User: The target is a bacterial heme oxygenase: MTEAKKNAQIDREKVSNENTTEPRTGRVDAPLATVRGKDEVTFAQRLRAETAQAHRFAESTNFVKGILKGVMDLESFANMQAGMYLVYEALEAELDRHKDHPLVSRVYFPVLSRKAALEEDLEFLYGEDWQSKVRSTPARQEYVDRIHWLGDNDPDLLVAHSYTRYLGDLSGGQVIAKIARRSLGLEGPDGLRFFDFEKIDSAKAFKDEYRSRLNNLPLSDLRASEIIDEAKQVFALNQRLFEELEGSWIRTLANCLPLGFNRRKRA
The starting binder is a nanobody, numbered sequentially: EVQLVESGGGLVQPGGSLRLSCVGSGRTSRIDDMGWYRQAPGQEPEFLARINSVGRTYYADSVKGRFTISRDLAKSTVYLQMDYLKPEDTAVYYCNADIIMDPDDAWGQGTQVTVSS

A model of the two together, with the target as the first chain:
Amino acid sequence: MTEAKKNAQIDREKVSNENTTEPRTGRVDAPLATVRGKDEVTFAQRLRAETAQAHRFAESTNFVKGILKGVMDLESFANMQAGMYLVYEALEAELDRHKDHPLVSRVYFPVLSRKAALEEDLEFLYGEDWQSKVRSTPARQEYVDRIHWLGDNDPDLLVAHSYTRYLGDLSGGQVIAKIARRSLGLEGPDGLRFFDFEKIDSAKAFKDEYRSRLNNLPLSDLRASEIIDEAKQVFALNQRLFEELEGSWIRTLANCLPLGFNRRKRA
Amino acid sequence: EVQLVESGGGLVQPGGSLRLSCVGSGRTSRIDDMGWYRQAPGQEPEFLARINSVGRTYYADSVKGRFTISRDLAKSTVYLQMDYLKPEDTAVYYCNADIIMDPDDAWGQGTQVTVSS
Repeated sequence: MTEAKKNAQIDREKVSNENTTEPRTGRVDAPLATVRGKDEVTFAQRLRAETAQAHRFAESTNFVKGILKGVMDLESFANMQAGMYLVYEALEAELDRHKDHPLVSRVYFPVLSRKAALEEDLEFLYGEDWQSKVRSTPARQEYVDRIHWLGDNDPDLLVAHSYTRYLGDLSGGQVIAKIARRSLGLEGPDGLRFFDFEKIDSAKAFKDEYRSRLNNLPLSDLRASEIIDEAKQVFALNQRLFEELEGSWIRTLANCLPLGFNRRKRA
Repeated sequence: EVQLVESGGGLVQPGGSLRLSCVGSGRTSRIDDMGWYRQAPGQEPEFLARINSVGRTYYADSVKGRFTISRDLAKSTVYLQMDYLKPEDTAVYYCNADIIMDPDDAWGQGTQVTVSS
């Protein structure tokens, strides 16, 4: 049994199935000023606050807006999944490589892994020869290269990539899958396994545990700032990834039948 | 940004009932799951109930059968009906929403519920 499965089962069962009155190892995040007093800011709260602008920039792309409006076509969806595959393949290789590292180990949760789900999705979307259809691009390679560079040179900062990728992915997957299923004509889980964290019952409870682990990392002030700066870079890498995809979905919006959307007019 | 505002708290006698409301505003199309939590003085926050975007509900054992969560998707609102209230239910009650593609979530400012013995 891998460390990943053991960790995932423990976290999920304690949060979703037990509904226990005993405290979890992590705590529920609460509003900044009312629970801990005004002077005490946790690392997770600081990380959220200091990356908020970078996060909003990444979401401002026409591709992300197209996903949320349900106008993405199947080709664009498959291209997105191909890009995600390359990123998660690199990230999960480096997280596995560093599973015993002093910081990475504390946020190492193989239950979060997306590579296998993406392989199933890509096989569904592209067929048996799907690997030949997954191609690197400048933005994809830049992202992959950063992940591997960190694995080789500064694995502490992989924490920023784990936080940014996985906690965002956990959020709203069923809504995105429902939108994609309807707009793409998909049935059941086929093509949509990326959005299903089958071993996590409660995304909120899992995110609370993850943030508790972040708050207990033994970080100097400088190191905390460097992890936050890397998280900003993750959002910038995501933004460039989504910007590469924009051209294809613009044509999709132009061809869309009346769905209640206005066409976007951004350059 | 998503903003959450709770209402409906107050003073109630043991055995009484209250209904809490939480209204989302701002980028409400980004709201996924919504839920209720509480914190009594000197205690850690406690999960109570959660409802997902397709209406499935989840409850803590401590409140099953007494508390009922529901939502109005069109109004971006979640409710907590609390029946058979006990002095142990005295706490600040917080609304929470999971936000699509966001590593974090949104919290309300809280509403006080006091069950006098």
Where does it sit?

Advisor: Its CDR3 lies among target helices bearing H55, Y163 and K207, while its framework meets the target loop from V28 to P31. All structures and binding outcomes here are computed, not measured.

User: The first step is D98T+D102G. Binder D98 forms a salt bridge with target K207, and D102 rests against target H55. Is this likely to strengthen binding?

Advisor: No, it probably weakens it. No reliable pose emerges. Losing the salt bridge or loosening the loop with glycine could be responsible.

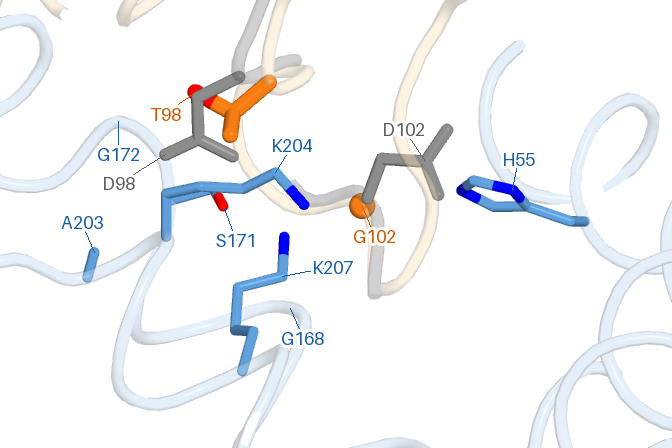
D98T+D102G, with old side chains gray, new ones orange and target residues, including H55 and K207, blue. The close-ups each come from a single predicted structure, whose polar contacts are dashed; the description keeps to bonds found in a majority of the models.

User: Binder I99 grazes target S171, and M101 contacts target H55, S171 and I176. Is I99T+M101F a stronger or weaker binder than the starting design?

Advisor: Weaker, by prediction. Its placement is uncertain, so contacts cannot explain why.

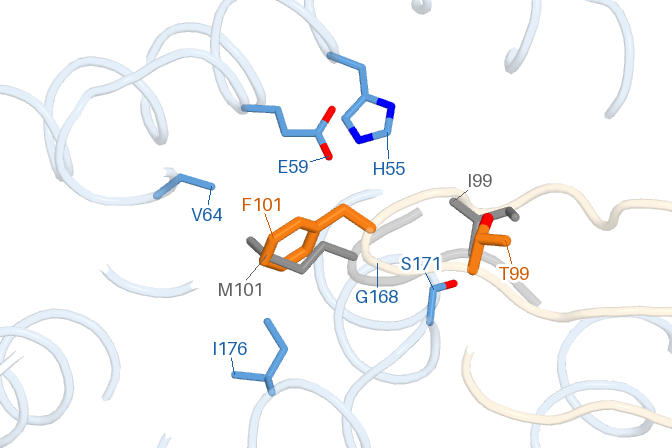
I99T+M101F near target S171 and I176.

User: Binder D32 hydrogen-bonds to the backbone of target G172, and I100 lies against target G172, V175 and I176. After D32F+I100T, how well does it bind?

Advisor: Probably less well than before, with no dependable pose. Phenylalanine cannot make that side-chain hydrogen bond, and threonine offers less hydrophobic surface; either may matter.

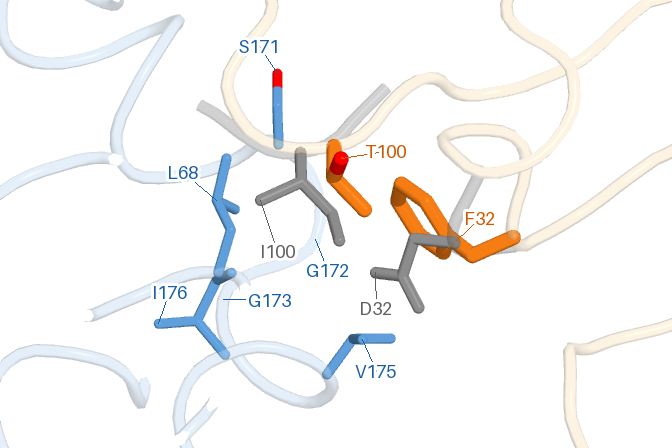
D32F+I100T beside target G172, V175 and I176.

User: I'm deciding whether to order S29Y. Binder S29, in CDR1, has no lasting target contact. Does the variant bind better or worse?

Advisor: Better; predicted binding improves, making this the current lead. Y29 reaches target L68, and covering that leucine plausibly outweighs the hydrogen bonds lost at binder D32 and M101.

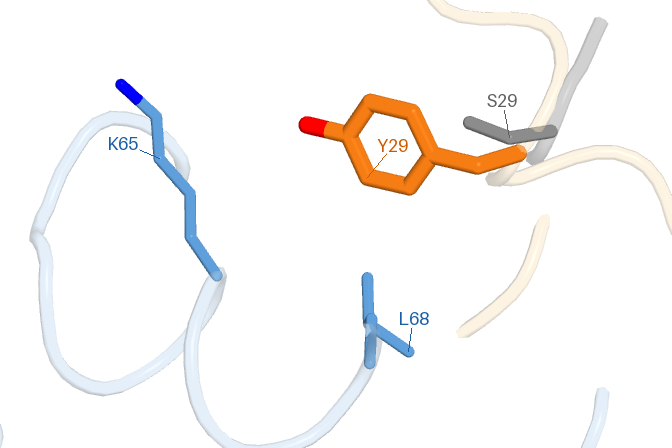
S29Y with target K65 and L68.

User: Binder N96 touches target K204, while M101 touches target I176 and pairs backbones with S171. Is N96W+M101D likely to strengthen binding?

Advisor: No, it probably weakens it. W96 still touches target K204. D101 hydrogen-bonds to target N62 but leaves I176 and sits near D169, so repulsion between the acids may contribute.

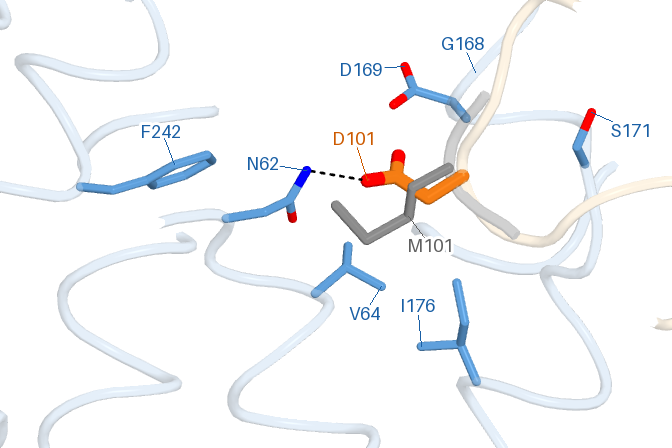
M101D among target N62, D169 and I176.

User: Binder G55 has no steady contact, and I100 still covers target G172, V175 and I176. Is G55R+I100D stronger or weaker than the current lead?

Advisor: Much weaker in the prediction, and no pose is trustworthy. A charge on that hydrophobic patch is a likely cost, though G55R may share the blame.

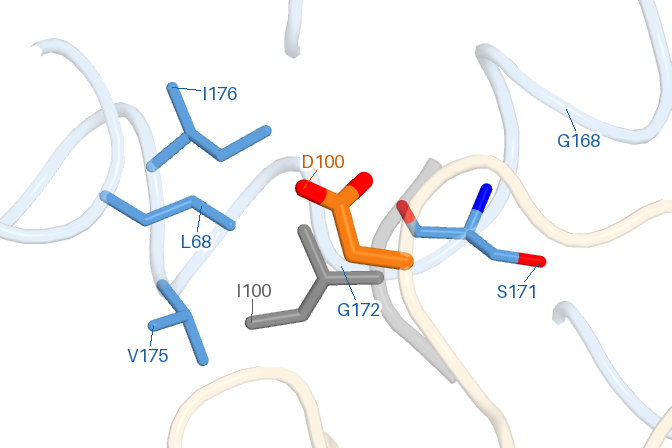
I100D, laid onto the earlier design's pose, near target V175 and I176.

User: In CDR2, binder R50 leans on target K204, and V54 has no consistent contact. After R50K+V54L, how well does it bind?

Advisor: Probably far less well than before. Both replacements are conservative, and without a credible pose the drop is unexplained.

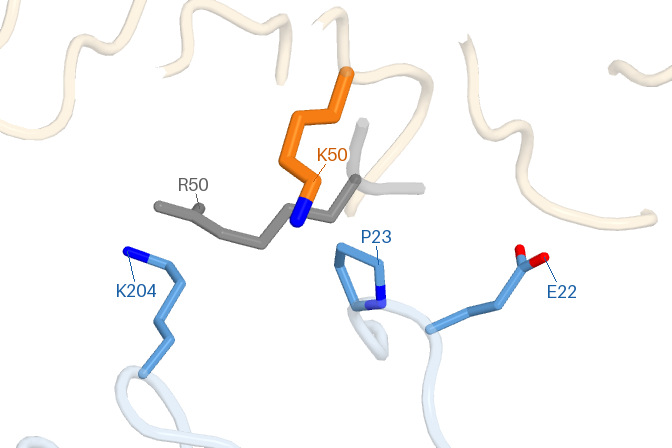
R50K with target E22, P23 and K204.

User: Binder D102 now hydrogen-bonds to target H55, while D104 touches target R48 and hydrogen-bonds to Y163. If I order D102L+D104N, should I expect better or worse binding?

Advisor: Better; predicted binding improves greatly, and this becomes the current lead. L102 packs against target H55, A58 and E59. N104 keeps its predecessor's contacts and adds hydrogen bonds to target T51 and H55. Neutral side chains may be easier to bury here, especially beside the acidic E59, though the credit belongs to the pair.

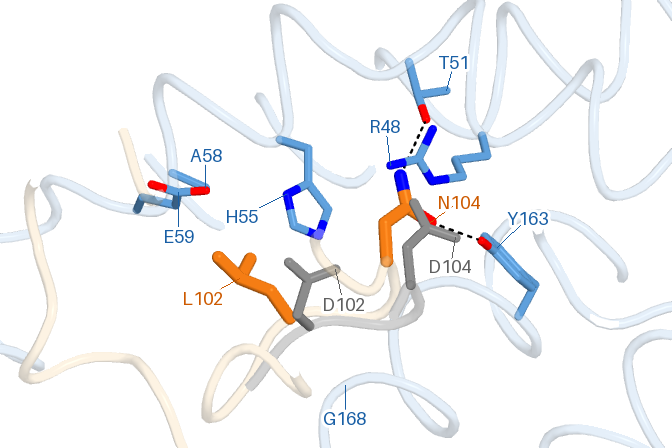
D102L+D104N among target T51, H55, E59 and Y163.

User: Binder V54 remains without a steady partner, while P103 nestles among target H55, Y163, T164, L167 and F235. Is V54I+P103Y likely to strengthen binding?

Advisor: No, it probably weakens it sharply, leaving no convincing pose. Tyrosine may be too large for that pocket, although V54I is untested alone.

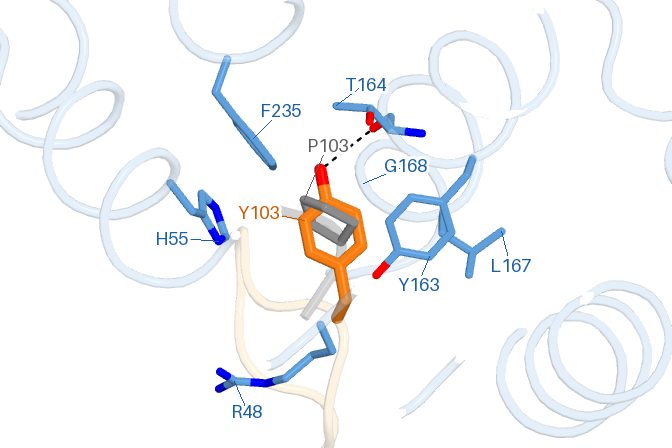
P103Y amid target Y163, L167 and F235.

User: Is P103V, in that same pocket, stronger or weaker than the current lead?

Advisor: Weaker, as modelled. V103 keeps target Y163, T164 and F235 but no longer packs against H55 or L167, and binder E1 loses its salt bridge to target R56. Proline's compact ring probably both fits the pocket and holds the loop's shape.

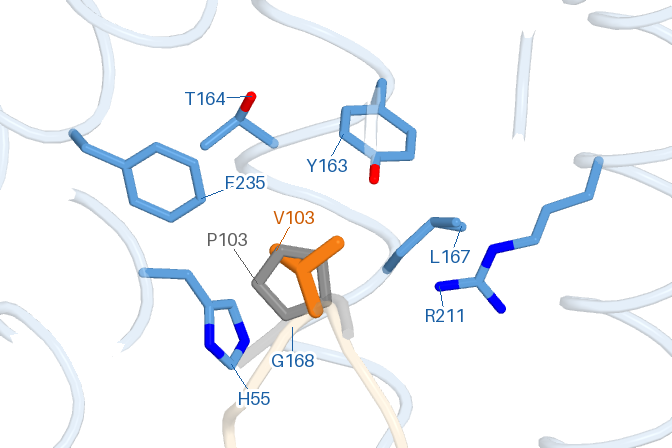
P103V with target H55, Y163, L167 and F235.

User: Binder D98 still pairs with target K207. After D98Y, how well does it bind?

Advisor: Probably much less well than before, and its position is unresolved. Tyrosine removes the charge and adds bulk, and either could hurt.

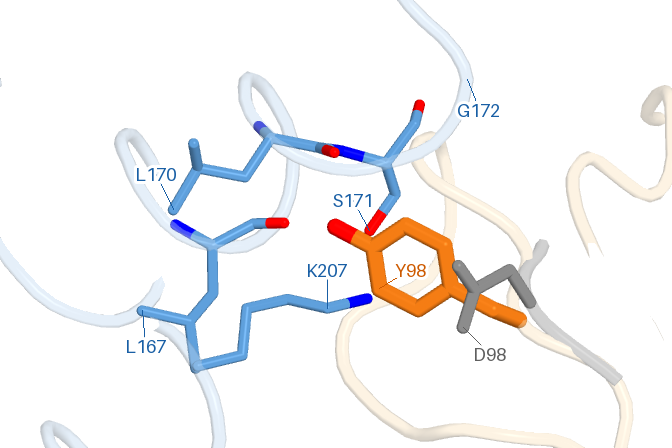
D98Y, laid onto the earlier design's pose, near target S171 and K207.

User: I'm considering ordering R30L+R50Y. Binder R30 hydrogen-bonds to the backbone of target E59, and R50 lies against the similarly charged target K204. Is binding better or worse?

Advisor: Better; computed binding improves, so this is now the current lead. L30 packs against target E59. Y50 keeps the contact with target K204 and hydrogen-bonds to S202, while binder Y37 gains a hydrogen bond to target D208. Relieving repulsion at K204 may help, but neither replacement is isolated.

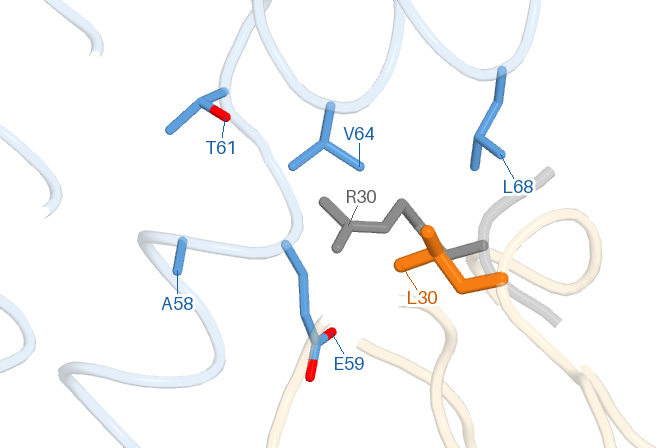
R30L beside target E59, V64 and L68.

User: With binder L30 resting on target E59, is L30D likely to strengthen binding?

Advisor: No, it probably weakens it. D30 puts a negative charge beside target E59, the pose shifts, and binder I100 loses touch with target L68. Repulsion is the likely cause, since arginine and leucine are both accommodated here.

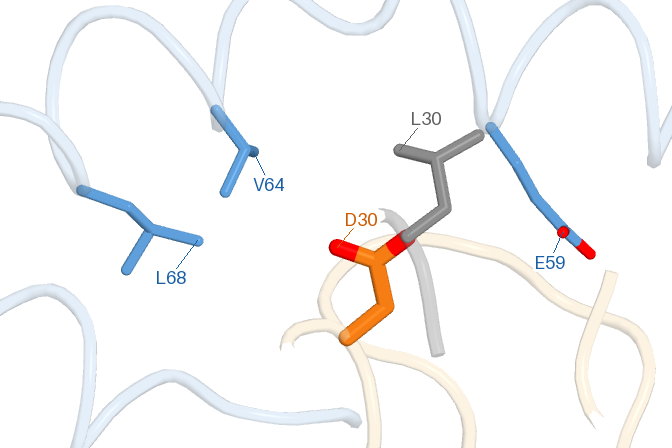
L30D near target E59 and L68.

User: Binder M101 touches target I67 and I176 and pairs backbones with S171. Is M101W stronger or weaker than the current lead?

Advisor: Neither, about on par by prediction, so M101 stays. W101 keeps those contacts, reaches target M80, M84, F194, F195 and F242, and hydrogen-bonds to D169. There seems to be room for a large ring, but the pose shifts and contacts elsewhere change, perhaps cancelling any gain.

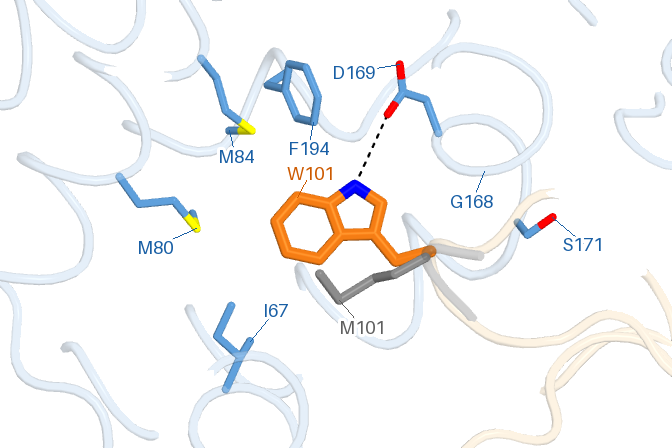
M101W among target I67, M80, M84 and F194.

User: Binder N52 has no stable contact, and D98 now forms salt bridges with target K204 and K207. After N52G+D98N, how well does it bind?

Advisor: Probably about as well as before, and the current lead stands. G52 also lacks a partner, while N98 hydrogen-bonds to both lysines and binder D105 picks up a salt bridge to target K207. This suggests that size and hydrogen bonding matter more than charge at position 98.

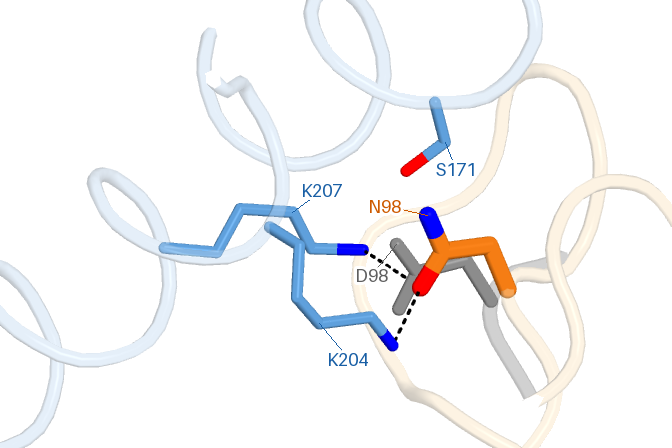
D98N with target K204 and K207.

User: Binder Y50 contacts target S202 and K204, and L102 covers target H55, A58 and E59. Would an order of Y50R+L102D bind better or worse than the current lead?

Advisor: Worse; predicted binding drops steeply, and the pose moves. R50 loses the hydrogen bond to target S202, and D102 keeps H55 but sits near the negative E59. Both reversions put like charges together, which plausibly explains the loss without showing which matters more.

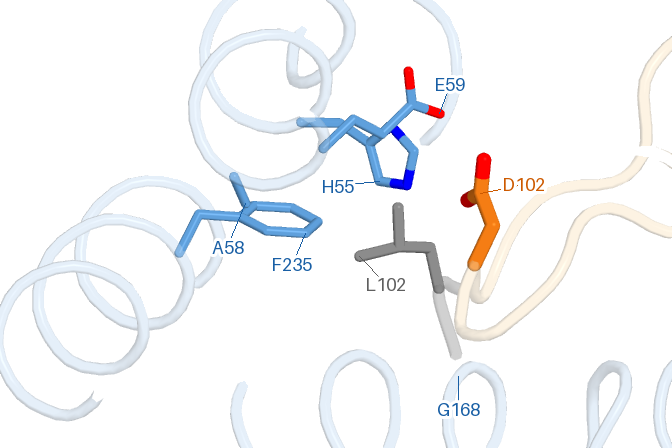
L102D with target H55, A58 and E59.

User: Which design comes out best overall?

Advisor: The one carrying S29Y+R30L+R50Y+D102L+D104N, which has a confidently modelled interface and is predicted to bind far better than the start: EVQLVESGGGLVQPGGSLRLSCVGSGRTYLIDDMGWYRQAPGQEPEFLAYINSVGRTYYADSVKGRFTISRDLAKSTVYLQMDYLKPEDTAVYYCNADIIMLPNDAWGQGTQVTVSS

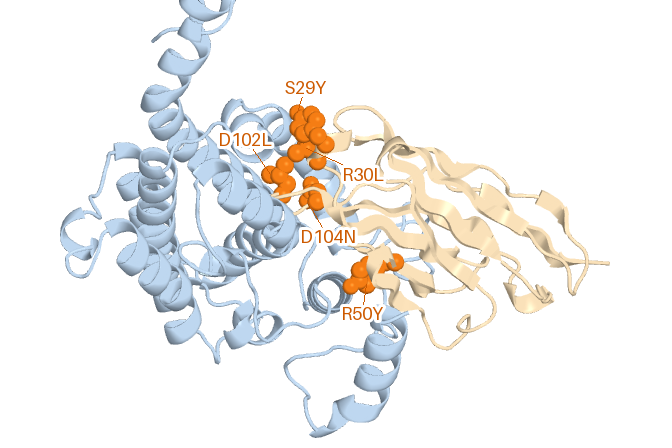
The final complex, target pale blue and binder pale orange, with side chains that differ from the start as orange spheres.

User: What does this target want from a binder?

Advisor: The predictions favor a CDR3 with a hydrophobic core and polar edges. Binder I100 covers target V175 and I176, methionine or tryptophan at 101 meets target I67, L102 lies along target H55 to E59, and P103 fills the pocket by target Y163 and F235. At the edges, they favor aspartate or asparagine at 98 for target K204 and K207, and N104 for hydrogen bonds to target T51 and Y163.

Beyond CDR3, they favor binder Y29 on target L68, L30 on target E59 and Y50 by target S202 and K204. Only Y29's gain is isolated; the others come in pairs.

They disfavor acids near target E59 or D169, positive charge beside target K204, polar residues at binder position 100, tyrosine at 98 and replacing P103, though several of these warnings also rest on paired replacements.